# Substitutions in a minibinder against ribosomal protein uL13

A methionine at the end of a target helix lay within reach of both helices of the starting binder. Around it, the target, large ribosomal subunit protein uL13 from Syntrophus aciditrophicus, offered nonpolar side chains and accessible backbone, bordered by lysines and arginines.

Target sequence: MKTYQAKESEVAREWYLIDAEGQVLGRMASEIARRLRGKHKPEYTPHVDTGDFIVVVNAEKMVLTGKKLRDKIYYHHSGYPGGLKEKTAGKMMQEKPTDVLWLAVKGMLPKNSLGRRMLRKLKVYAGNDHRHEAQCPKVLPL

Starting minibinder of 66 residues: GLEPPIALYEILLDEMRELIREAKRNGDDPDYLEDLEEYYRNLRETYRELKRRKEEEDEEDDDDDD

Predicted starting complex, target first:
Amino acid sequence: MKTYQAKESEVAREWYLIDAEGQVLGRMASEIARRLRGKHKPEYTPHVDTGDFIVVVNAEKMVLTGKKLRDKIYYHHSGYPGGLKEKTAGKMMQEKPTDVLWLAVKGMLPKNSLGRRMLRKLKVYAGNDHRHEAQCPKVLPL
Amino acid sequence: GLEPPIALYEILLDEMRELIREAKRNGDDPDYLEDLEEYYRNLRETYRELKRRKEEEDEEDDDDDD
Repeated sequence: MKTYQAKESEVAREWYLIDAEGQVLGRMASEIARRLRGKHKPEYTPHVDTGDFIVVVNAEKMVLTGKKLRDKIYYHHSGYPGGLKEKTAGKMMQEKPTDVLWLAVKGMLPKNSLGRRMLRKLKVYAGNDHRHEAQCPKVLPL
Repeated sequence: GLEPPIALYEILLDEMRELIREAKRNGDDPDYLEDLEEYYRNLRETYRELKRRKEEEDEEDDDDDD
């Protein structure tokens, strides 16, 4: 029997739930991207979307940078607490935290039709509630 | 108004560099490191495109030409 290559119509997709509270944006987005691409699966095939659906809650409570990097940036800016780029991204967090995570993951995925299909499996919510109870998403500890 | 995501991607690129350094230092899974490096490259491509577009929008020579 030939080595199995996944066909998109044959892929079994799971639904996962991630609680974003306290999670660092870049680290969380990297794990989301891995799961959307299906890199965690043995049937991973680079030109086929083998990934899962990811539901994220509490996006408003995520952290933009780790403490180590935040401390480094702060001390190297001349008199600017938190730095200009953190101020700008912080405002975006206040207004549209779901967009922050969405754009981070989008930037990590391929810029082709496959990457756009992967991105559509990401569902992000600012607060604790989501609309995917019927899919019974499994909690994914980060 | 909200800035384009240039500042967000600058933060992300800095954070990804730290993640990659940590993964190398800790001897983490080579497949994990390969993924982080791919995400970094994709983010950097987007960041450079956004910077290029902003520089074109910020060109200041129109008033000097007439």

Nothing was measured experimentally; all structures and binding effects were computational predictions. Each variant carried substitutions in the binder and was compared with the reference, the best design so far, initially the starting sequence.

## 1. Arginine in place of Tyr39

Tyr39, on the binder's second helix, lay against target Ser30, Ala33, Arg37 and Met108 and hydrogen-bonded to the backbone of Arg34. With arginine there, predicted binding was essentially unchanged. In a shifted pose, arginine covered much of the same patch and bonded to the target's Ser30 backbone, so its long chain may have stood in for the ring. The reference kept tyrosine.

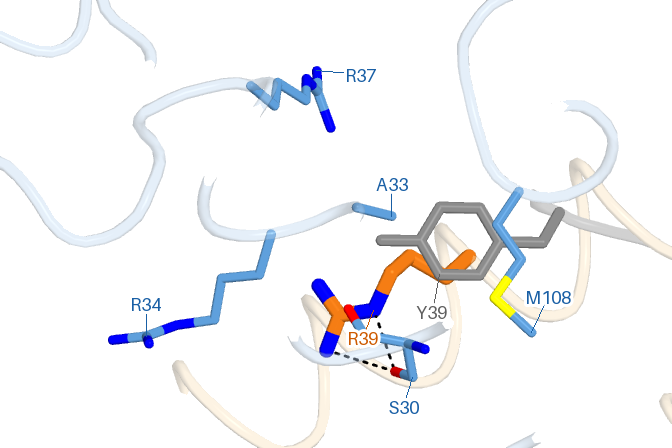
Arginine (orange) in place of Tyr39 (gray), with target Ser30, Ala33, Arg34, Arg37 and Met108 in blue. Throughout, dashed lines are the polar contacts of just the one model drawn; some don't hold up in repeat predictions, and the text doesn't count them.

## 2. Serine in place of Glu3, aspartate in place of Ile11

On the first helix, Glu3 had no lasting target contact, while Ile11 touched target Lys85 and Glu86. The pair came out about level in the prediction and was not kept. Ser3 found no partner and Asp11 only grazed target Ala89. New contacts elsewhere, including a salt bridge from binder Asp35 to target Arg34, may have offset the lost packing.

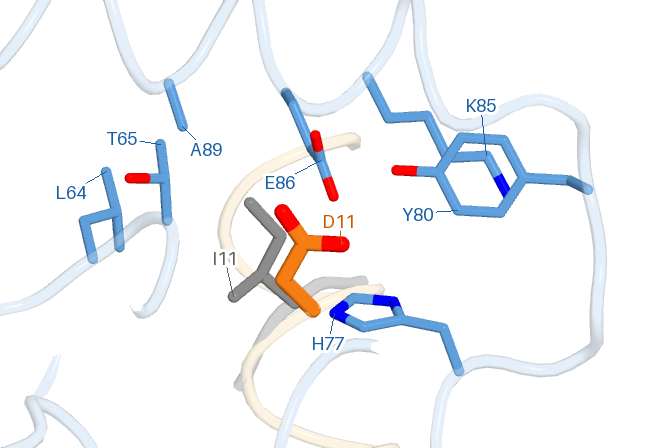
Aspartate in place of Ile11, with target Lys85, Glu86 and Ala89.

## 3. Aspartate in place of Leu19

Leu19, on the first helix, rested against target Arg27. Predicted affinity decreased. Aspartate formed a salt bridge with that arginine, but the charge pair apparently could not replace leucine's nonpolar packing. Aspartate also tends to weaken helices.

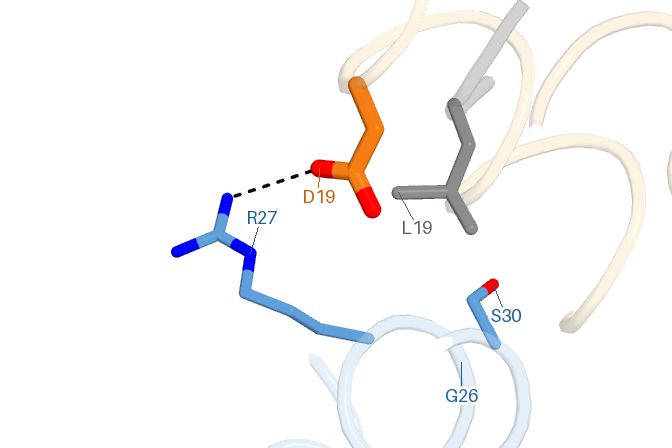
Aspartate in place of Leu19, with target Gly26, Arg27 and Ser30.

## 4. Valine in place of Glu3, phenylalanine in place of Leu19

Of the two original residues, only Leu19 had a steady partner, target Arg27. This variant came out behind in the prediction. Val3 reached target Met92 and Phe19 spread over Val24, Gly26 and Arg27, but the binder shifted, separating its Leu8 and Leu12 from target Val100 and Leu25. That lost packing may have outweighed the gains, though the pair did not isolate either substitution.

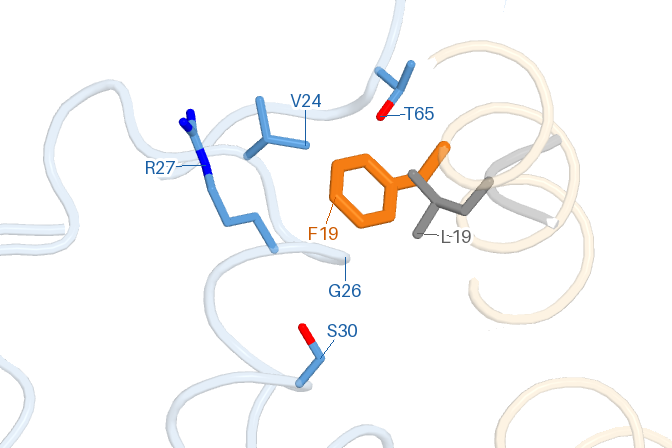
Phenylalanine in place of Leu19, with target Val24, Gly26 and Arg27.

## 5. Alanine in place of Leu12

Leu12 extended from the first helix to target Leu25 and Ala104. Predicted binding was sharply reduced. Alanine held no steady contact and the pose moved. A single methyl group was probably too short to reach this hydrophobic patch, suggesting that leucine helped seat the helix.

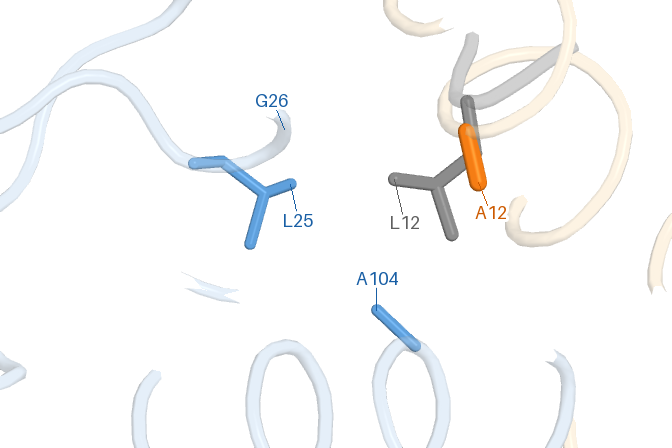
Alanine in place of Leu12, with target Leu25, Gly26 and Ala104.

## 6. Leucine in place of Ala7, lysine in place of Arg25

Along the first helix, Ala7 touched target Lys85 and Thr88, and Arg25 sat near the like charge of target Lys68. Together the substitutions lowered predicted affinity. Leu7 met target Tyr74 and Met92 instead, Lys25 had no stable partner, and binder Glu15 left target Val24. Extra bulk at position 7 may have disturbed the fit, but the two effects could not be separated.

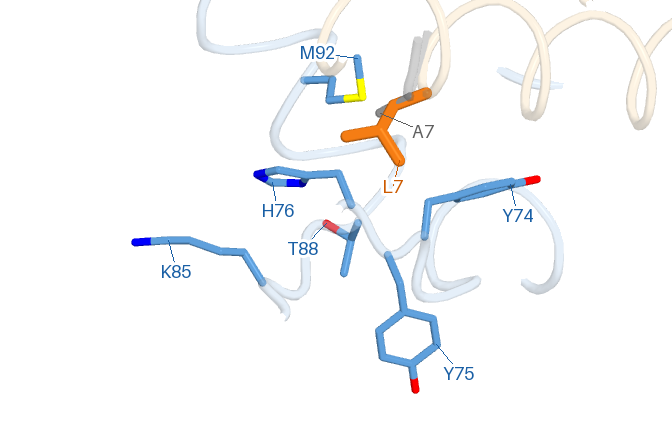
Leucine in place of Ala7, with target Tyr74, Lys85, Thr88 and Met92.

## 7. Proline in place of Leu19, methionine in place of Leu36

Leu19 leaned on target Arg27, while Leu36, on the second helix, only brushed target Ser30. The variant fell far behind in the prediction. Met36 settled against that serine, but Pro19 lost touch with the target, the pose changed, and binder Glu22 lost its salt bridge to Arg27. Proline cannot donate a helical backbone hydrogen bond, making it the likelier, though unproven, cause.

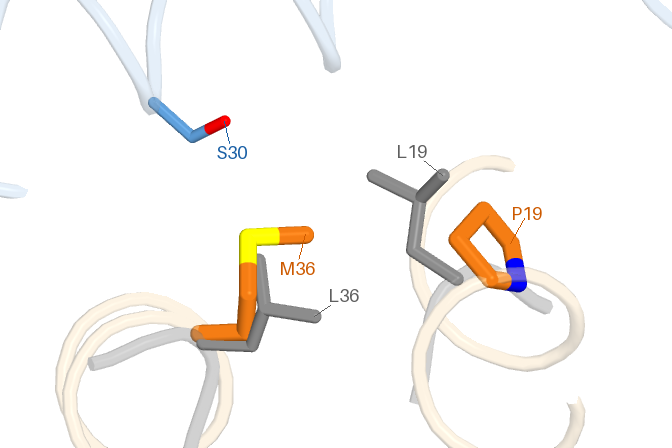
Proline in place of Leu19 and methionine in place of Leu36, with target Ser30 and the old binder overlaid on the new pose.

## 8. Lysine in place of Thr46

Thr46, on the second helix, hydrogen-bonded to Lys111 in a target loop. Predicted binding was reduced. The new lysine made no lasting contact, and binder Tyr9 lost its bond to the target's Leu103 backbone. Trading a hydrogen-bond partner for a positive charge probably suited this basic loop poorly.

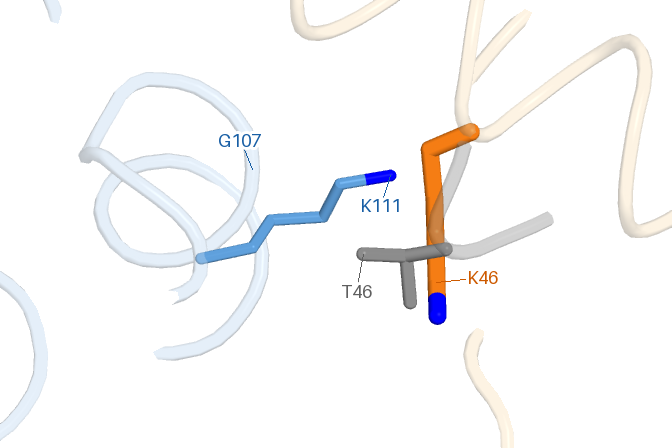
Lysine in place of Thr46, with target Gly107 and Lys111.

## 9. Histidine in place of Leu8, phenylalanine in place of Asp14

On the first helix, Leu8 contacted target Val100, while Asp14 touched target Leu69 and formed a salt bridge with Lys85. Predicted affinity decreased steeply. His8 still met target Val100, and Phe14 lay against Gly66 and Leu69. A polar histidine on a hydrophobic surface could have been costly, but this variant alone could not assign the loss.

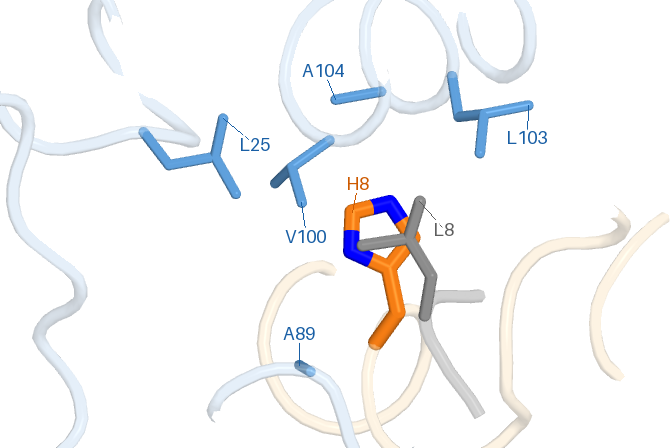
Histidine in place of Leu8, with target Leu25, Val100, Leu103 and Ala104.

## 10. Phenylalanine in place of Leu19

Leu19, the neighbor of target Arg27, was now exchanged for phenylalanine with Glu3 left intact. The prediction put this variant behind the reference. The ring touched target Gly26 and Arg27, but as in variant 4 the pose shifted, binder Leu8 left target Val100, and binder Tyr9 lost its backbone partner, Leu103. Phenylalanine alone was therefore enough for a loss, perhaps because its bulk displaced the helix.

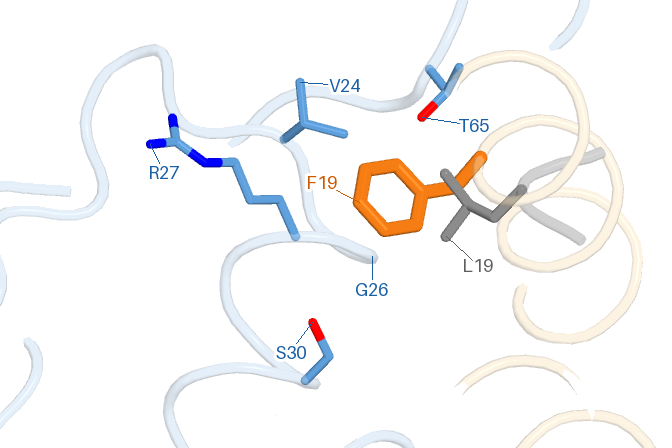
Phenylalanine in place of Leu19, with target Gly26, Arg27 and Ser30.

## 11. Phenylalanine in place of Tyr39

This substitution removed the hydroxyl from a residue that touched target Ser30, Ala33, Arg37 and Met108 and bonded to the Arg34 backbone. Predicted binding improved, and the variant became the reference. Phe39 gave up the hydrogen bond but nestled against all the same residues, while binder Glu15 switched from the backbone of target Gly66 to those of Gly26 and Thr65. The hydroxyl's bond may not have repaid the cost of removing it from water.

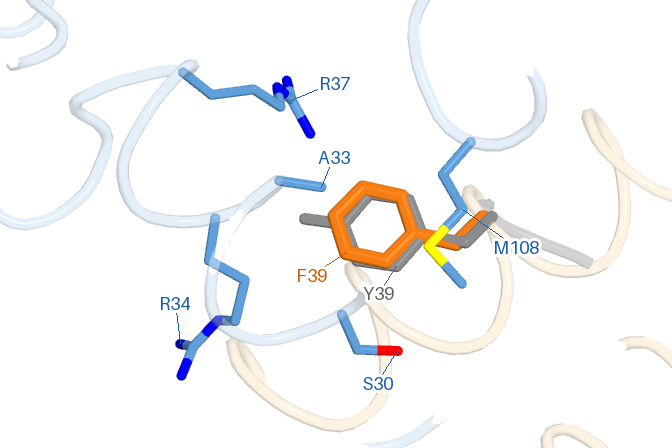
Phenylalanine in place of Tyr39, with target Ser30, Ala33, Arg34, Arg37 and Met108.

## 12. Lysine in place of Glu38

In the reference, now carrying Phe39, neighboring Glu38 formed a salt bridge with target Arg37. Reversing the charge decreased predicted affinity. Lysine still lay against the arginine, but an attraction had become a likely repulsion. Binder Ile11 also lost contact with target Leu69.

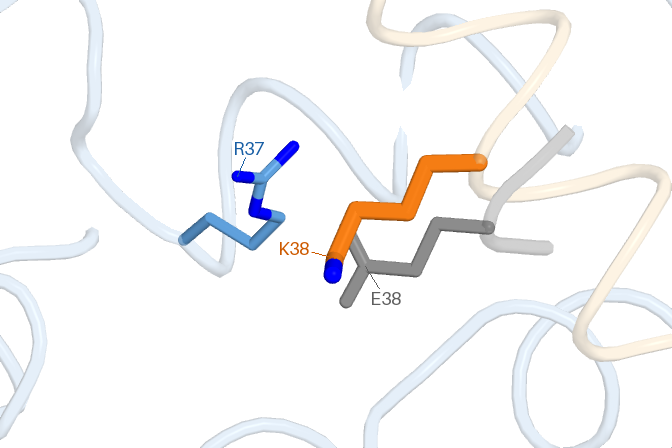
Lysine in place of Glu38, with target Arg37.

## 13. Arginine in place of Tyr9

Tyr9, on the first helix, rested on target Leu103 and hydrogen-bonded to its backbone. The arginine variant came out behind in the prediction. Arg9 found no steady partner and other contacts held, so the loss probably reflected the missing ring and its hydrogen bond.

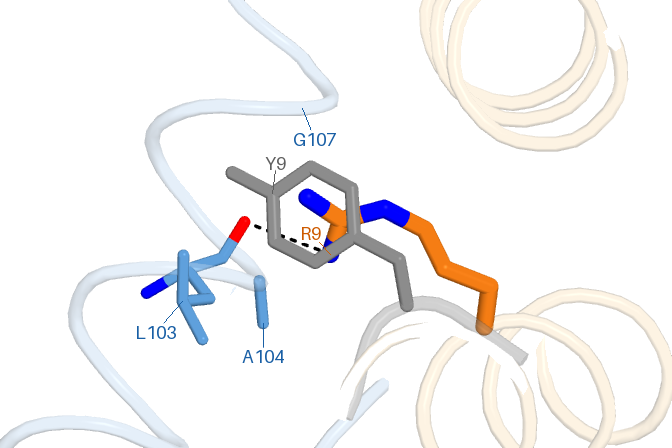
Arginine in place of Tyr9, with target Leu103, Ala104 and Gly107.

## 14. Phenylalanine in place of Asp14, glutamine in place of Glu15

In the reference, Asp14 only skimmed target Leu69, while Glu15 bonded to the backbone of target Gly26 and Thr65. Predicted affinity increased, and both substitutions joined Phe39 in the new reference.

Phe14 lay across target Lys68, Leu69 and Lys72, where leucine and the lysines' hydrocarbon stems could accommodate a ring. Gln15 bonded to the backbone of target Gly26 and Leu64, plausibly because an amide can both donate and accept hydrogen bonds. Neither substitution could be credited alone. Phe14 had also been in variant 9, which cast suspicion on His8 there, although the backgrounds differed.

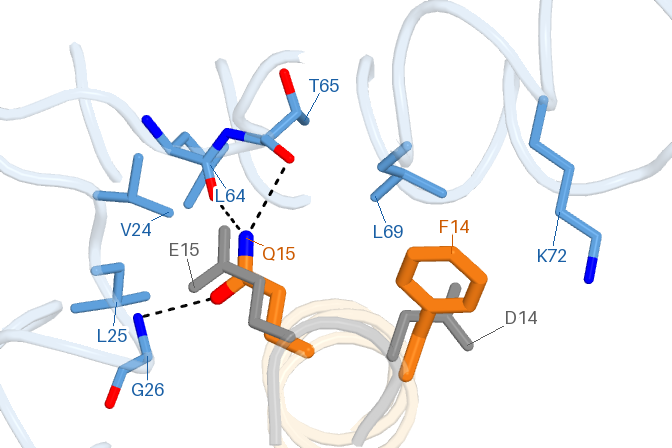
Phenylalanine in place of Asp14 and glutamine in place of Glu15, with target Gly26, Leu64, Thr65, Leu69 and Lys72.

## 15. Methionine in place of Gln15, glutamate in place of Tyr32

Gln15 linked the backbone of target Gly26 and Leu64, and Tyr32, on the second helix, leaned on target Arg34. Predicted binding was reduced. Glu32 gained a salt bridge to that arginine and Met15 touched target Leu25 and Leu69, but the backbone bonds vanished and binder Ile11 left target Leu64 and Leu69. Losing the amide was a plausible cause, though it was not tested separately.

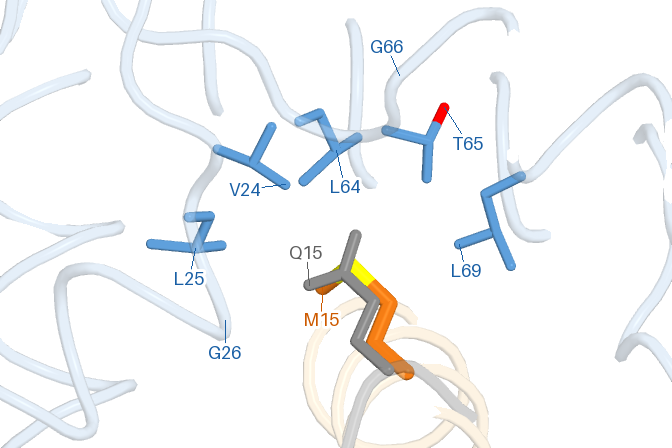
Methionine in place of Gln15, with target Leu25, Gly26, Leu64 and Leu69.

## 16. Glutamate in place of Leu19

Leu19 still lay against target Arg27. A large decrease in predicted affinity followed the substitution. Glutamate made only glancing contact with target Gly26 and Arg27, and binder Pro4 and Ala7 came away from target Thr88. As with the other replacements here, leucine's size and nonpolar surface seemed hard to match.

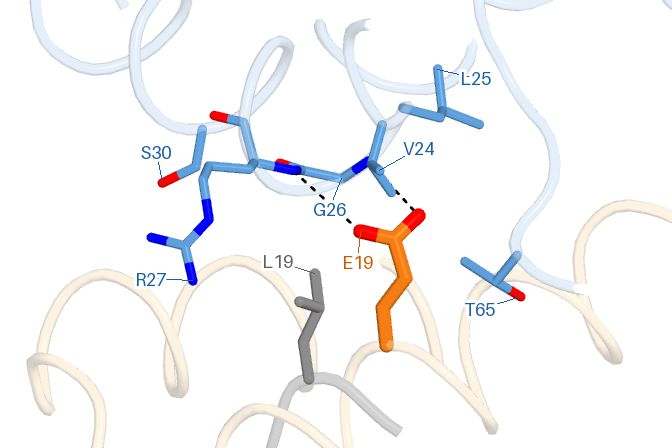
Glutamate in place of Leu19, with target Gly26, Arg27 and Ser30.

## The final design

Variant 14 was the best overall, carrying phenylalanine in place of Asp14, glutamine in place of Glu15 and phenylalanine in place of Tyr39. It came out far ahead of the starting design in the prediction, with a confidently modelled interface.

Final sequence: GLEPPIALYEILLFQMRELIREAKRNGDDPDYLEDLEEFYRNLRETYRELKRRKEEEDEEDDDDDD

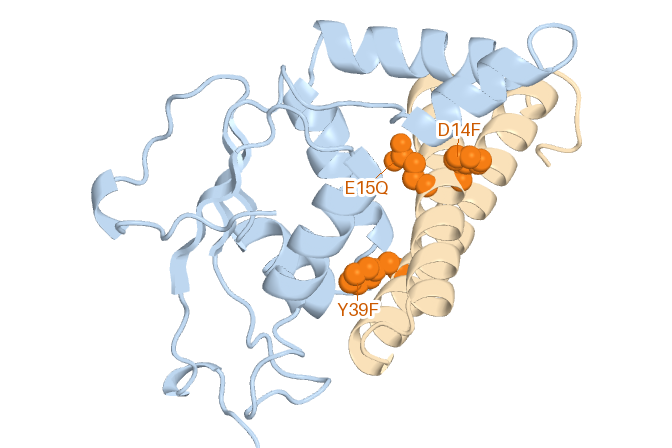
The final complex, with the target pale blue, the binder pale orange and the side chains that differ from the start as orange spheres.

## What this target wanted from a binder

On the binder's first helix, the predictions favored leucine at position 12 against target Leu25 and Ala104, leucine at 19 against target Arg27, and tyrosine at 9 against target Leu103. They also favored, as a pair, an aromatic ring at 14 and a backbone-bonding amide at 15. Support for a small residue at 7 and a hydrophobic one at 8 came only from double substitutions.

On the second helix, they favored phenylalanine at 39 beside target Met108, an acidic residue at 38 facing target Arg37, and a hydrogen-bonding threonine at 46, although its bond to target Lys111 was not among the final contacts.

The predictions argued against shrinking binder Leu12, adding positive charge at 9, 38 or 46, and putting an acid, a bulky ring or probably proline at 19. Even on this basic surface, a new salt bridge did not reliably make up for lost packing or backbone hydrogen bonds.